Shaping a minibinder for a Tc1-like transposase domain

The starting design is a 64-residue minibinder that meets its target, a Tc1-like transposase DDE domain-containing protein, with two helices and the loop between them. Structures and binding effects alike come from a prediction model, and none has been measured in a laboratory.

Target sequence: MIYTDETGFDEYYYREYGWSKRGVPIEGKRSGLRYSRINLVAGKTGNRLIGSMIYKETMESEFFEEWFRKIFLRDIEKLGKRVLIVMDNARFHRKNILEKIIKGTGHCLLFLPPYSLDLNPIEKVWANIKKKLKEITHNFDTLEEAVTSVLFDKLVQF

Starting design: DPAIFNAENILEVVVELFRSGRRSRRRALRKLREESSDVLAHRDDPRGREVYERYLRAYDEVAA

This is the structural model for those sequences.
């Protein structure tokens, strides 16, 4: 099974733990980062994250669908086996389009019932990442750099 | 390196949304401009330079 979900990291909350104590992380175009949100979409398979992508905009159906097609499925195909993809029943998920994207791949989709967050183990990964960020964000100039380090230096259990 | 990889993924998604008509030219250009500034910080790395040049070409295509 591969579980997929999105999470956000609010720059405002991390300013209070030392990241803002290191001064303004950027100027000019990036000055709004202290009031903006950094988002992450990924899939979890075993102890791995695949298809991870950090982005700064609100997740929209079309954006999710293209990530799903281009990034997520590309990484899934590298697994060399048929998988069941599990996702929440968020209203922006256009089930008919996602089913069309997966058609012919041999993979299957399963949408969780409403209010089933405890059935998605990736939520624990999000919690672990957020806890680690509170400990280390002050060592980085930007929240994005801190999130990138947690993900790619594997600073938490996935 | 991971920031460069992420920027490549963003580029692929944004360009395809524009080409398929699912994102307006204005929104695509804004996103390309925003993301290219982060990639510019990596121009001293040959891979970062390559990705930055891909962003510039994509911007020109979308603006045309």
């Amino acid at each position: 099974m591969i579980y997929t979900d999105e999470t956000g990291f609010d720059e405002y909350y991390y300013r209070e733990y030392g990241w803002s104590k290191r001064g303004v992380p950027i100027e000019g175009k990036r000055s709004g980062l202290r009031y903006s949100r950094i988002n992450l979409v990924a899939g979890k398979t075993g102890n791995r994250l695949i298809g991870s992508m950090i982005y700064k905009e609100t997740m929209e159906s079309e954006f999710f669908e293209e990530w799903f097609r281009k990034i997520f499925l590309r990484d899934i195909e590298k697994l060399g086996k048929r998988v069941l993809i599990v996702m929440d029943n968020a209203r922006f998920h256009r089930k008919n389009i996602l089913e069309k994207i997966i058609k012919g791949t041999g993979h299957c989709l399963l949408f969780l019932p409403p209010y089933s967050l405890d059935l998605n183990p990736i939520e624990k990964v999000w919690a672990n990442i957020k806890k680690k960020l509170k400990e280390i964000t002050h060592n980085f100039d930007t929240l994005e750099e801190a999130v990138t380090s947690v993900l790619f230096d594997k600073l938490v259990q996935f | 390196d991971p920031a460069i990889f992420n920027a490549e993924n963003i580029l692929e998604v944004v360009v395809e949304l524009f080409r398929s008509g699912r994102r307006s030219r204005r929104r695509a250009l804004r996103k390309l401009r925003e993301e290219s500034s982060d990639v510019l910080a990596h121009r001293d790395d040959p891979r970062g330079r390559e990705v930055y040049e891909r962003y510039l070409r994509a911007y020109d295509e979308v603006a045309a």

The binder's first helix lies along the target's M53–Y55 strand and a neighbouring helix carrying E62, F63, E66, K70, I71 and R74. The binder's loop and second helix present basic side chains to the target's E57, E60 and E66, while binder D38 pairs with target K56. Each round makes its replacements in the current lead, the best design so far, and is judged against it.

1. What do L17->F and R27->K do together? They are expected to reduce affinity sharply. Binder L17, in the first helix, rests against target E62, F63 and E66, and R27, in the second, forms a salt bridge with target E60. The variant cannot be placed reliably, so its contacts are unknown. Phenylalanine may crowd the site or lysine may fall short, but the two effects cannot be separated.

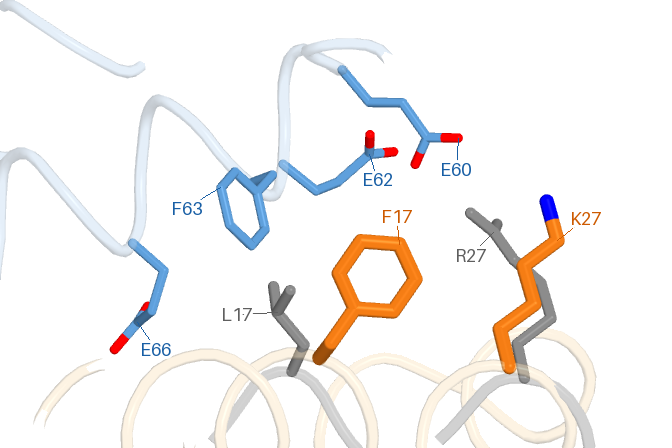
L17->F and R27->K laid onto the earlier design's pose, with old side chains in gray, new ones in orange, and target E60, E62, F63 and E66 in blue. These views use one predicted model apiece and draw its polar contacts as dashes; the text goes by what most predictions agree on, which may be fewer bonds.

2. How does the binder respond to E12->Y and D38->Y? The pair is predicted to be harmful. Binder E12 forms a salt bridge with target R74, and D38 forms one with target K56 while lying near the like-charged E144. No dependable binding position emerges for the variant. Tyrosine can supply neither charge pair, a plausible cause, though either replacement could be responsible.

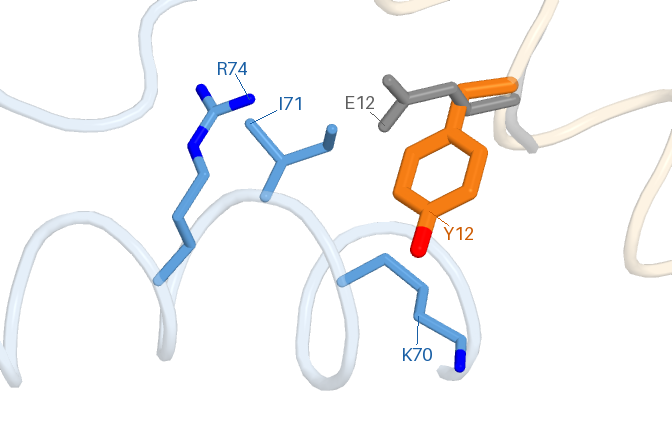
E12->Y beside target K70, I71 and R74.

3. What follows from K31->Y in the second helix? The modelled interaction gets much stronger. The lysine forms a salt bridge with target E57, whereas the tyrosine hydrogen-bonds to the backbone of target K56 and lies against E57 and F63. A broad ring with a polar tip probably suits this spot because it covers surface and reaches the backbone at once. This variant becomes the current lead.

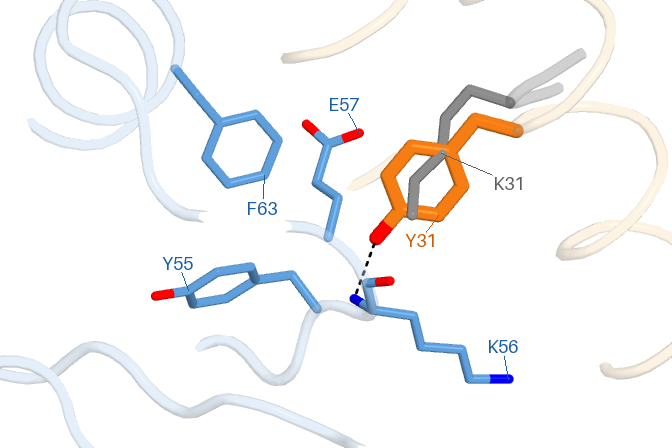
K31->Y with target Y55, K56, E57 and F63.

4. Where do N6->W and Y31->R take the design? They are expected to hurt badly. Binder N6, in the first helix, touches target M53 and I54 and hydrogen-bonds to the I54 backbone, while Y31 bonds to the backbone of target K56. The variant's placement is uncertain. Tryptophan is far bulkier than asparagine and arginine lacks tyrosine's ring, so both backbone bonds may be disturbed.

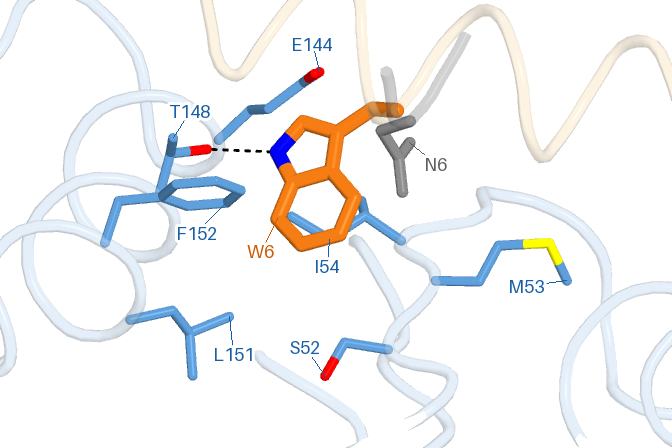
N6->W amid target S52, M53, I54, T148 and F152.

5. What about Y31->L alone? It is expected to reduce affinity greatly. Leucine still touches target E57 but loses the K56 backbone bond and the F63 contact. Binder R23 gains a salt bridge with target E60, evidently too little to compensate. Hydrophobicity alone seems insufficient at position 31, where tyrosine also brings reach and a hydroxyl.

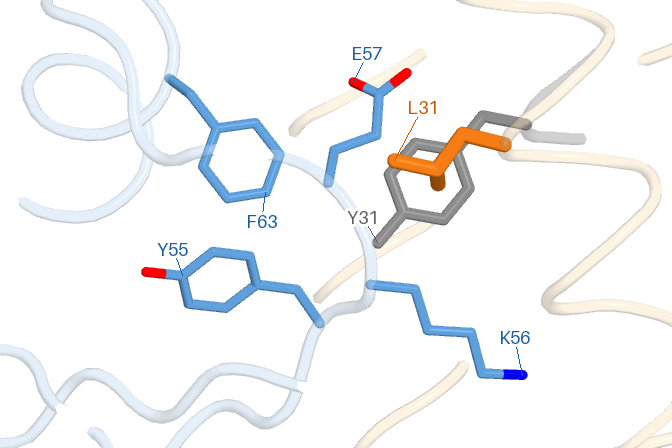
Y31->L with target Y55, K56, E57 and F63.

6. What is the effect of R23->D in the loop? It is predicted to be very harmful. The arginine forms a salt bridge with target E57, and with aspartate the model finds no trustworthy arrangement. Reversing the charge likely turns attraction into repulsion beside this acidic target loop.

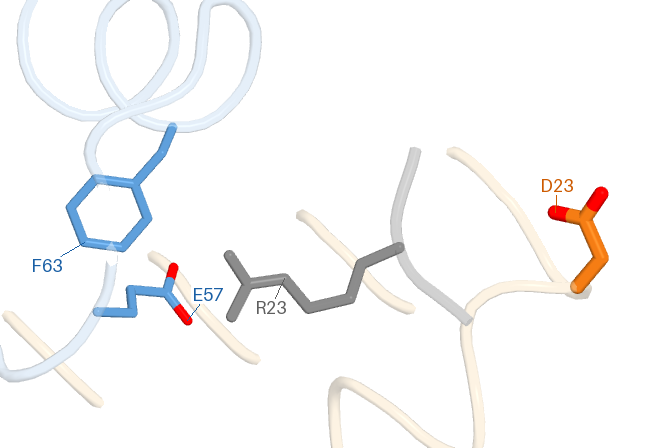
R23->D laid onto the earlier design's pose, near target E57 and F63.

7. How do I10->Y and L17->Y fare in the first helix? The modelled interaction gets much weaker. Binder I10 sits against target M53 and Y55, and L17 against target E62, F63 and E66. The variant's position is too uncertain to read new contacts. Large rings may not fit where these aliphatic side chains do, although neither tyrosine is tried alone.

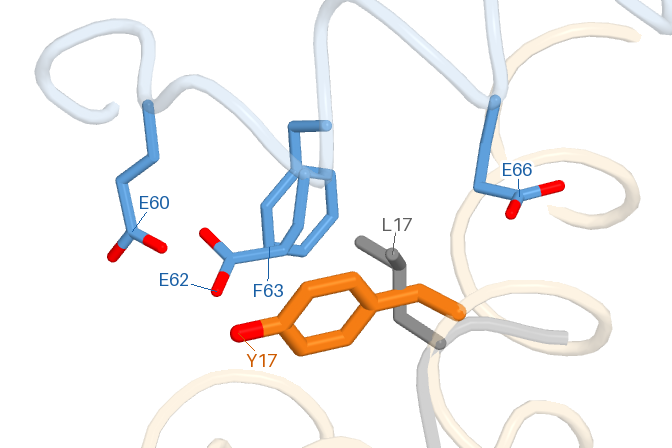
L17->Y beside target E60, E62, F63 and E66.

8. And I10->L with L17->E, at the same positions? This pair is expected to hurt severely. Again there is no reliable placement to compare with the original hydrophobic contacts. Glutamate would put a negative charge between target E62 and E66, making it the likelier culprit on chemical grounds, but the altered branching at binder position 10 could also matter.

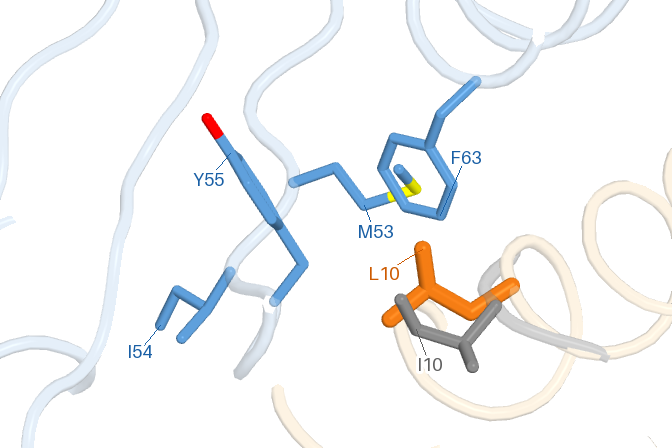
I10->L laid onto the earlier design's pose, with target M53, I54, Y55 and F63.

9. What comes of R22->Q in the loop? It is expected to reduce affinity. The arginine leans on target E62 and forms a salt bridge with E66, despite the nearby positive charge of target R69. Glutamine keeps only the E62 contact. The salt bridge appears to be worth more than relief from that repulsion.

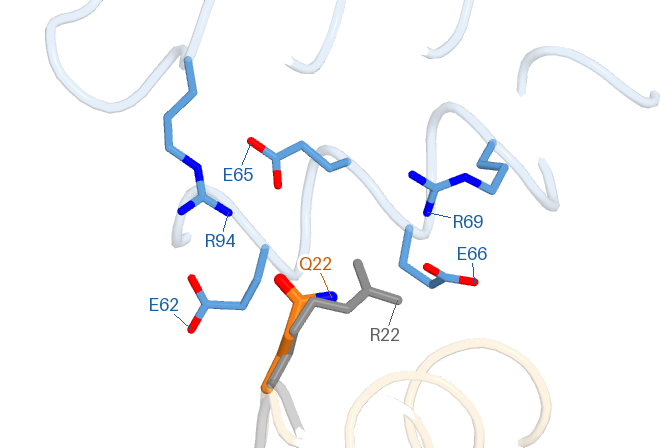
R22->Q near target E62, E66 and R69.

10. What does R23->H do next door? The modelled interaction gets weaker. Histidine trades the salt bridge with target E57 for a hydrogen bond to target E60. Binder R30 and E34 pick up contacts with target E57 and K56 respectively, but binder Y31 loses its bond to the K56 backbone. Together with the aspartate result, this suggests that position 23 benefits from a full positive charge.

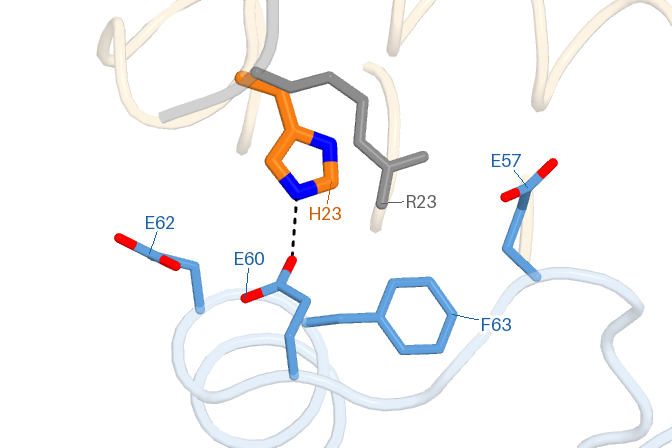
R23->H with target E57, E60, E62 and F63.

11. How does N6->M turn out? It is predicted to be highly harmful, and the variant has no dependable position on the target. Methionine's side chain cannot reproduce asparagine's hydrogen bond to the backbone of target I54. That bond may fix the first helix against the strand, an idea consistent with the tryptophan variant in round 4.

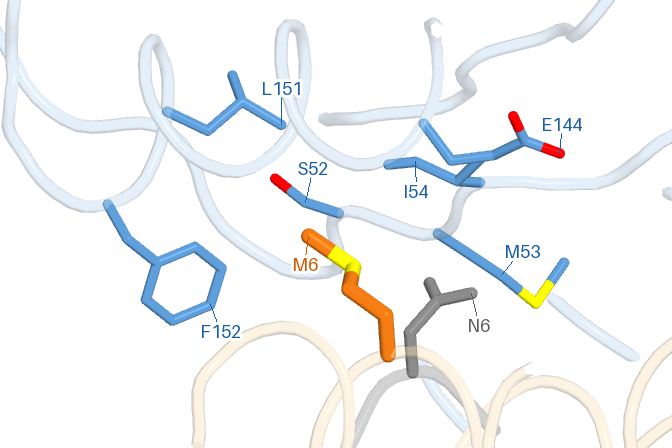
N6->M amid target S52, M53, I54, L151 and F152.

12. What happens with R22->H? It is expected to hurt a great deal. Histidine is shorter than arginine and mostly uncharged, so, like glutamine, it probably gives up the salt bridge with target E66. The variant cannot be positioned with confidence, leaving no contacts to explain why it fares worse than glutamine.

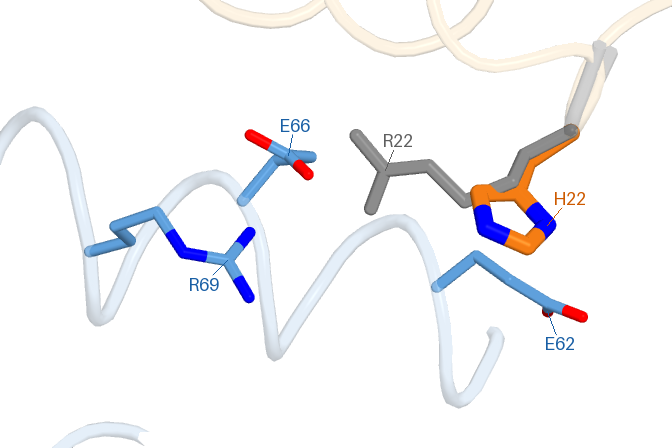
R22->H near target E62, E66 and R69.

13. How about L17->Q by itself? The modelled interaction weakens greatly. Glutamine still touches target F63 and E66, and it hydrogen-bonds to the backbone of E62, which leucine simply rests against. The likely cost is burying a polar amide against the F63 ring. An added hydrogen bond need not repay the loss of a hydrophobic fit.

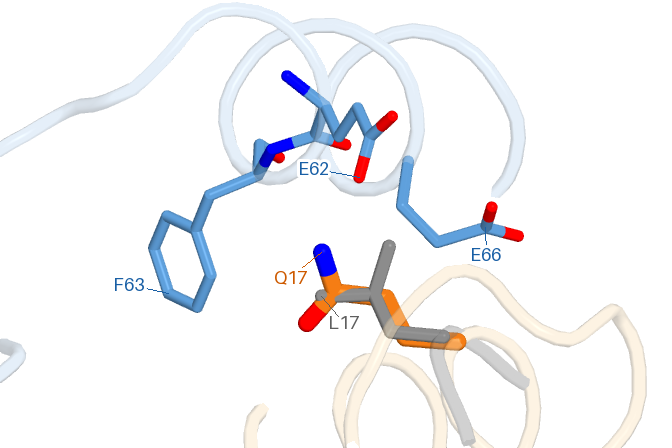
L17->Q with target E62, F63 and E66.

14. What do R27->K and D38->P bring to the second helix? They are predicted to be strongly harmful. In the current lead, binder R27 bridges target E57 and E60, but lysine keeps only E60. Proline loses the salt bridge with target K56, merely grazes E144 and may distort the helix. New links from binder R23 to target E60 and from binder E34 to target K56 do not make up the loss, which could come from either replacement.

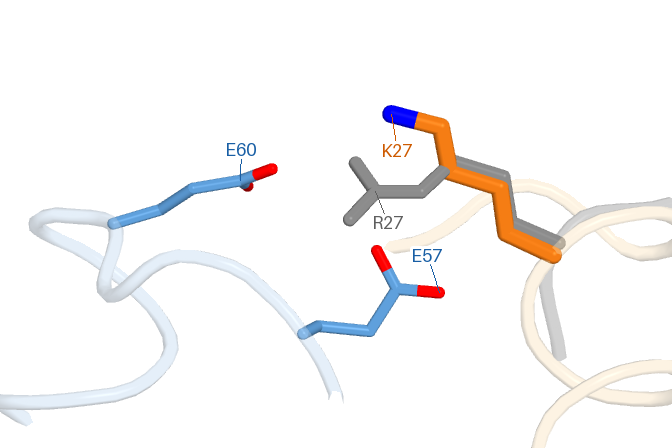
R27->K beside target E57 and E60.

15. What results from D1->N and F5->L at the binder's N-terminus? They are expected to enhance affinity. Neither residue at position 1 makes lasting contact with the target, and leucine gives up phenylalanine's faint touch on target R74. Binder E12 regains its salt bridge with R74, present at the start but missing from the current lead. The benefit may therefore be indirect, and neither replacement can claim it alone. Both are carried forward into the new lead.

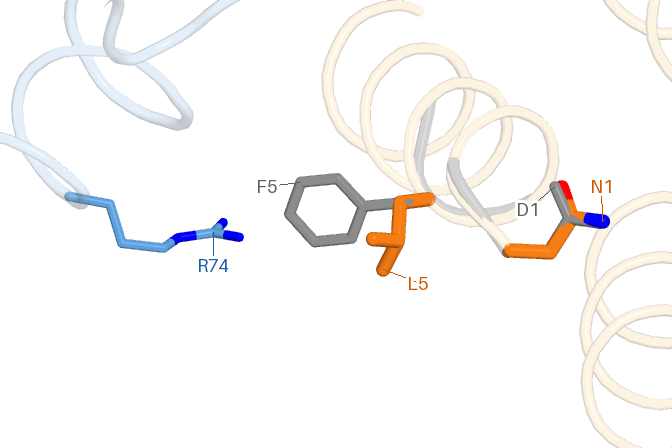
F5->L and D1->N, with target R74.

16. What is the effect of R27->K with V39->I? The combination is expected to hurt. Lysine again keeps the salt bridge with target E60 and loses the one with E57, while binder position 39 has no persistent target contact either way. Arginine's broad charged head may be better at spanning both glutamates, though an indirect effect of isoleucine cannot be excluded.

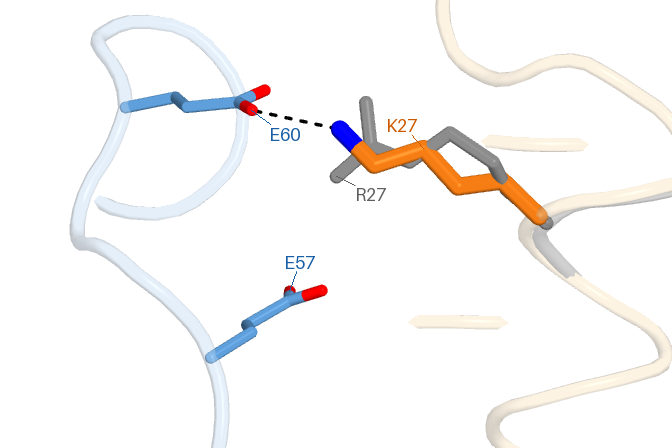
R27->K near target E57 and E60.

17. What do N9->Q and D38->E do? They are predicted to be harmless, with affinity about unchanged. Glutamine keeps asparagine's contacts with target M53 and I71 and adds a hydrogen bond to the backbone of S52. Glutamate, like aspartate, pairs with target K56 and lies near E144. These positions seem to tolerate longer side chains of the same chemistry, at least together. The current lead stays.

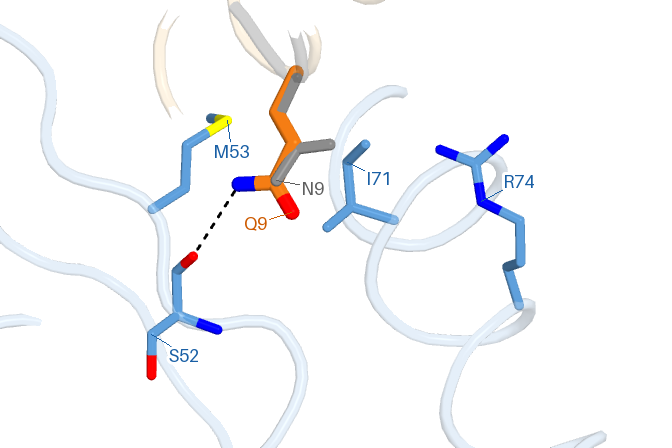
N9->Q with target S52, M53, I71 and R74.

18. How do I10->V and R27->K fare? They are expected to reduce affinity. The smaller valine keeps contact with target M53 but no longer reaches Y55. Lysine loses arginine's salt bridges with target E57 and E60, only brushing E57. Binder E35 gains a salt bridge with target K56, apparently not enough to offset these losses, whose shares remain unclear.

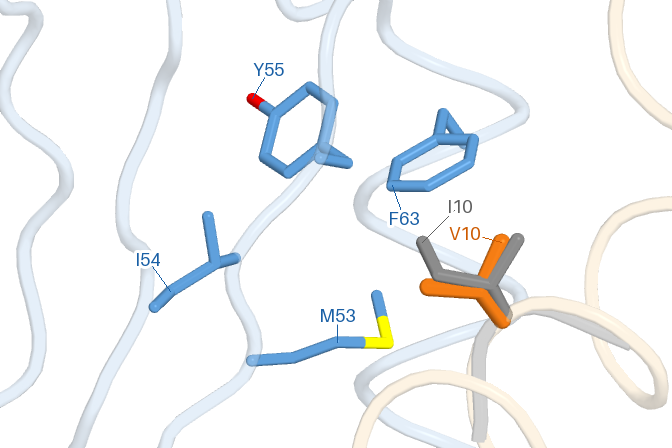
I10->V with target M53, I54, Y55 and F63.

The best design overall is the lead from round 15, which carries D1->N, F5->L and K31->Y. Its modelled interaction is much stronger than that of the starting design, and its interface is predicted with confidence.

Final design: NPAILNAENILEVVVELFRSGRRSRRRALRYLREESSDVLAHRDDPRGREVYERYLRAYDEVAA

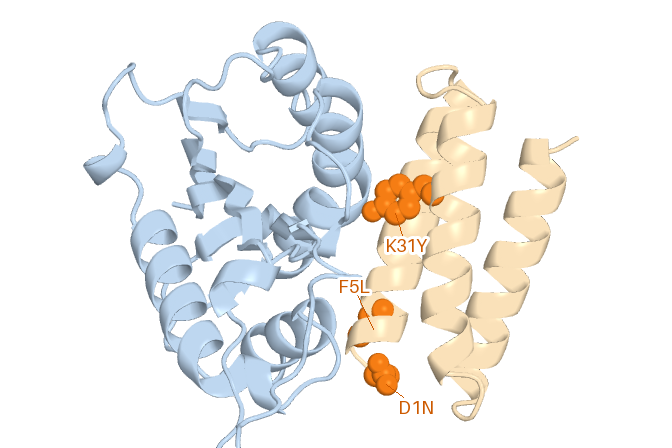
The whole final complex, with the target in pale blue, the binder in pale orange and side chains that differ from the start as orange spheres.

For this target, the predictions favor a first helix with aliphatic side chains at binder positions 10, 13 and 17, covering target M53, Y55 and F63. Leucine at 17 has the most direct support, since I10 is only replaced alongside other residues and V13 is never varied. They also favor side chains that hydrogen-bond to the target's backbone from two places, asparagine at binder position 6 to I54 and tyrosine at 31 to K56.

Around that core, the predictions favor arginines at binder positions 22 and 23, and probably 27, facing target E66, E57 and E60. With less certainty, they favor acidic residues at binder positions 12 and 38, opposite target R74 and K56. They weigh against polar residues at 17, hydrophobic replacements at 6, leucine at 31, and neutral or acidic residues at 22 and 23. Aromatic rings at 10 or 17, lysine at 27 and proline at 38 also look best avoided, although each appears only in combination.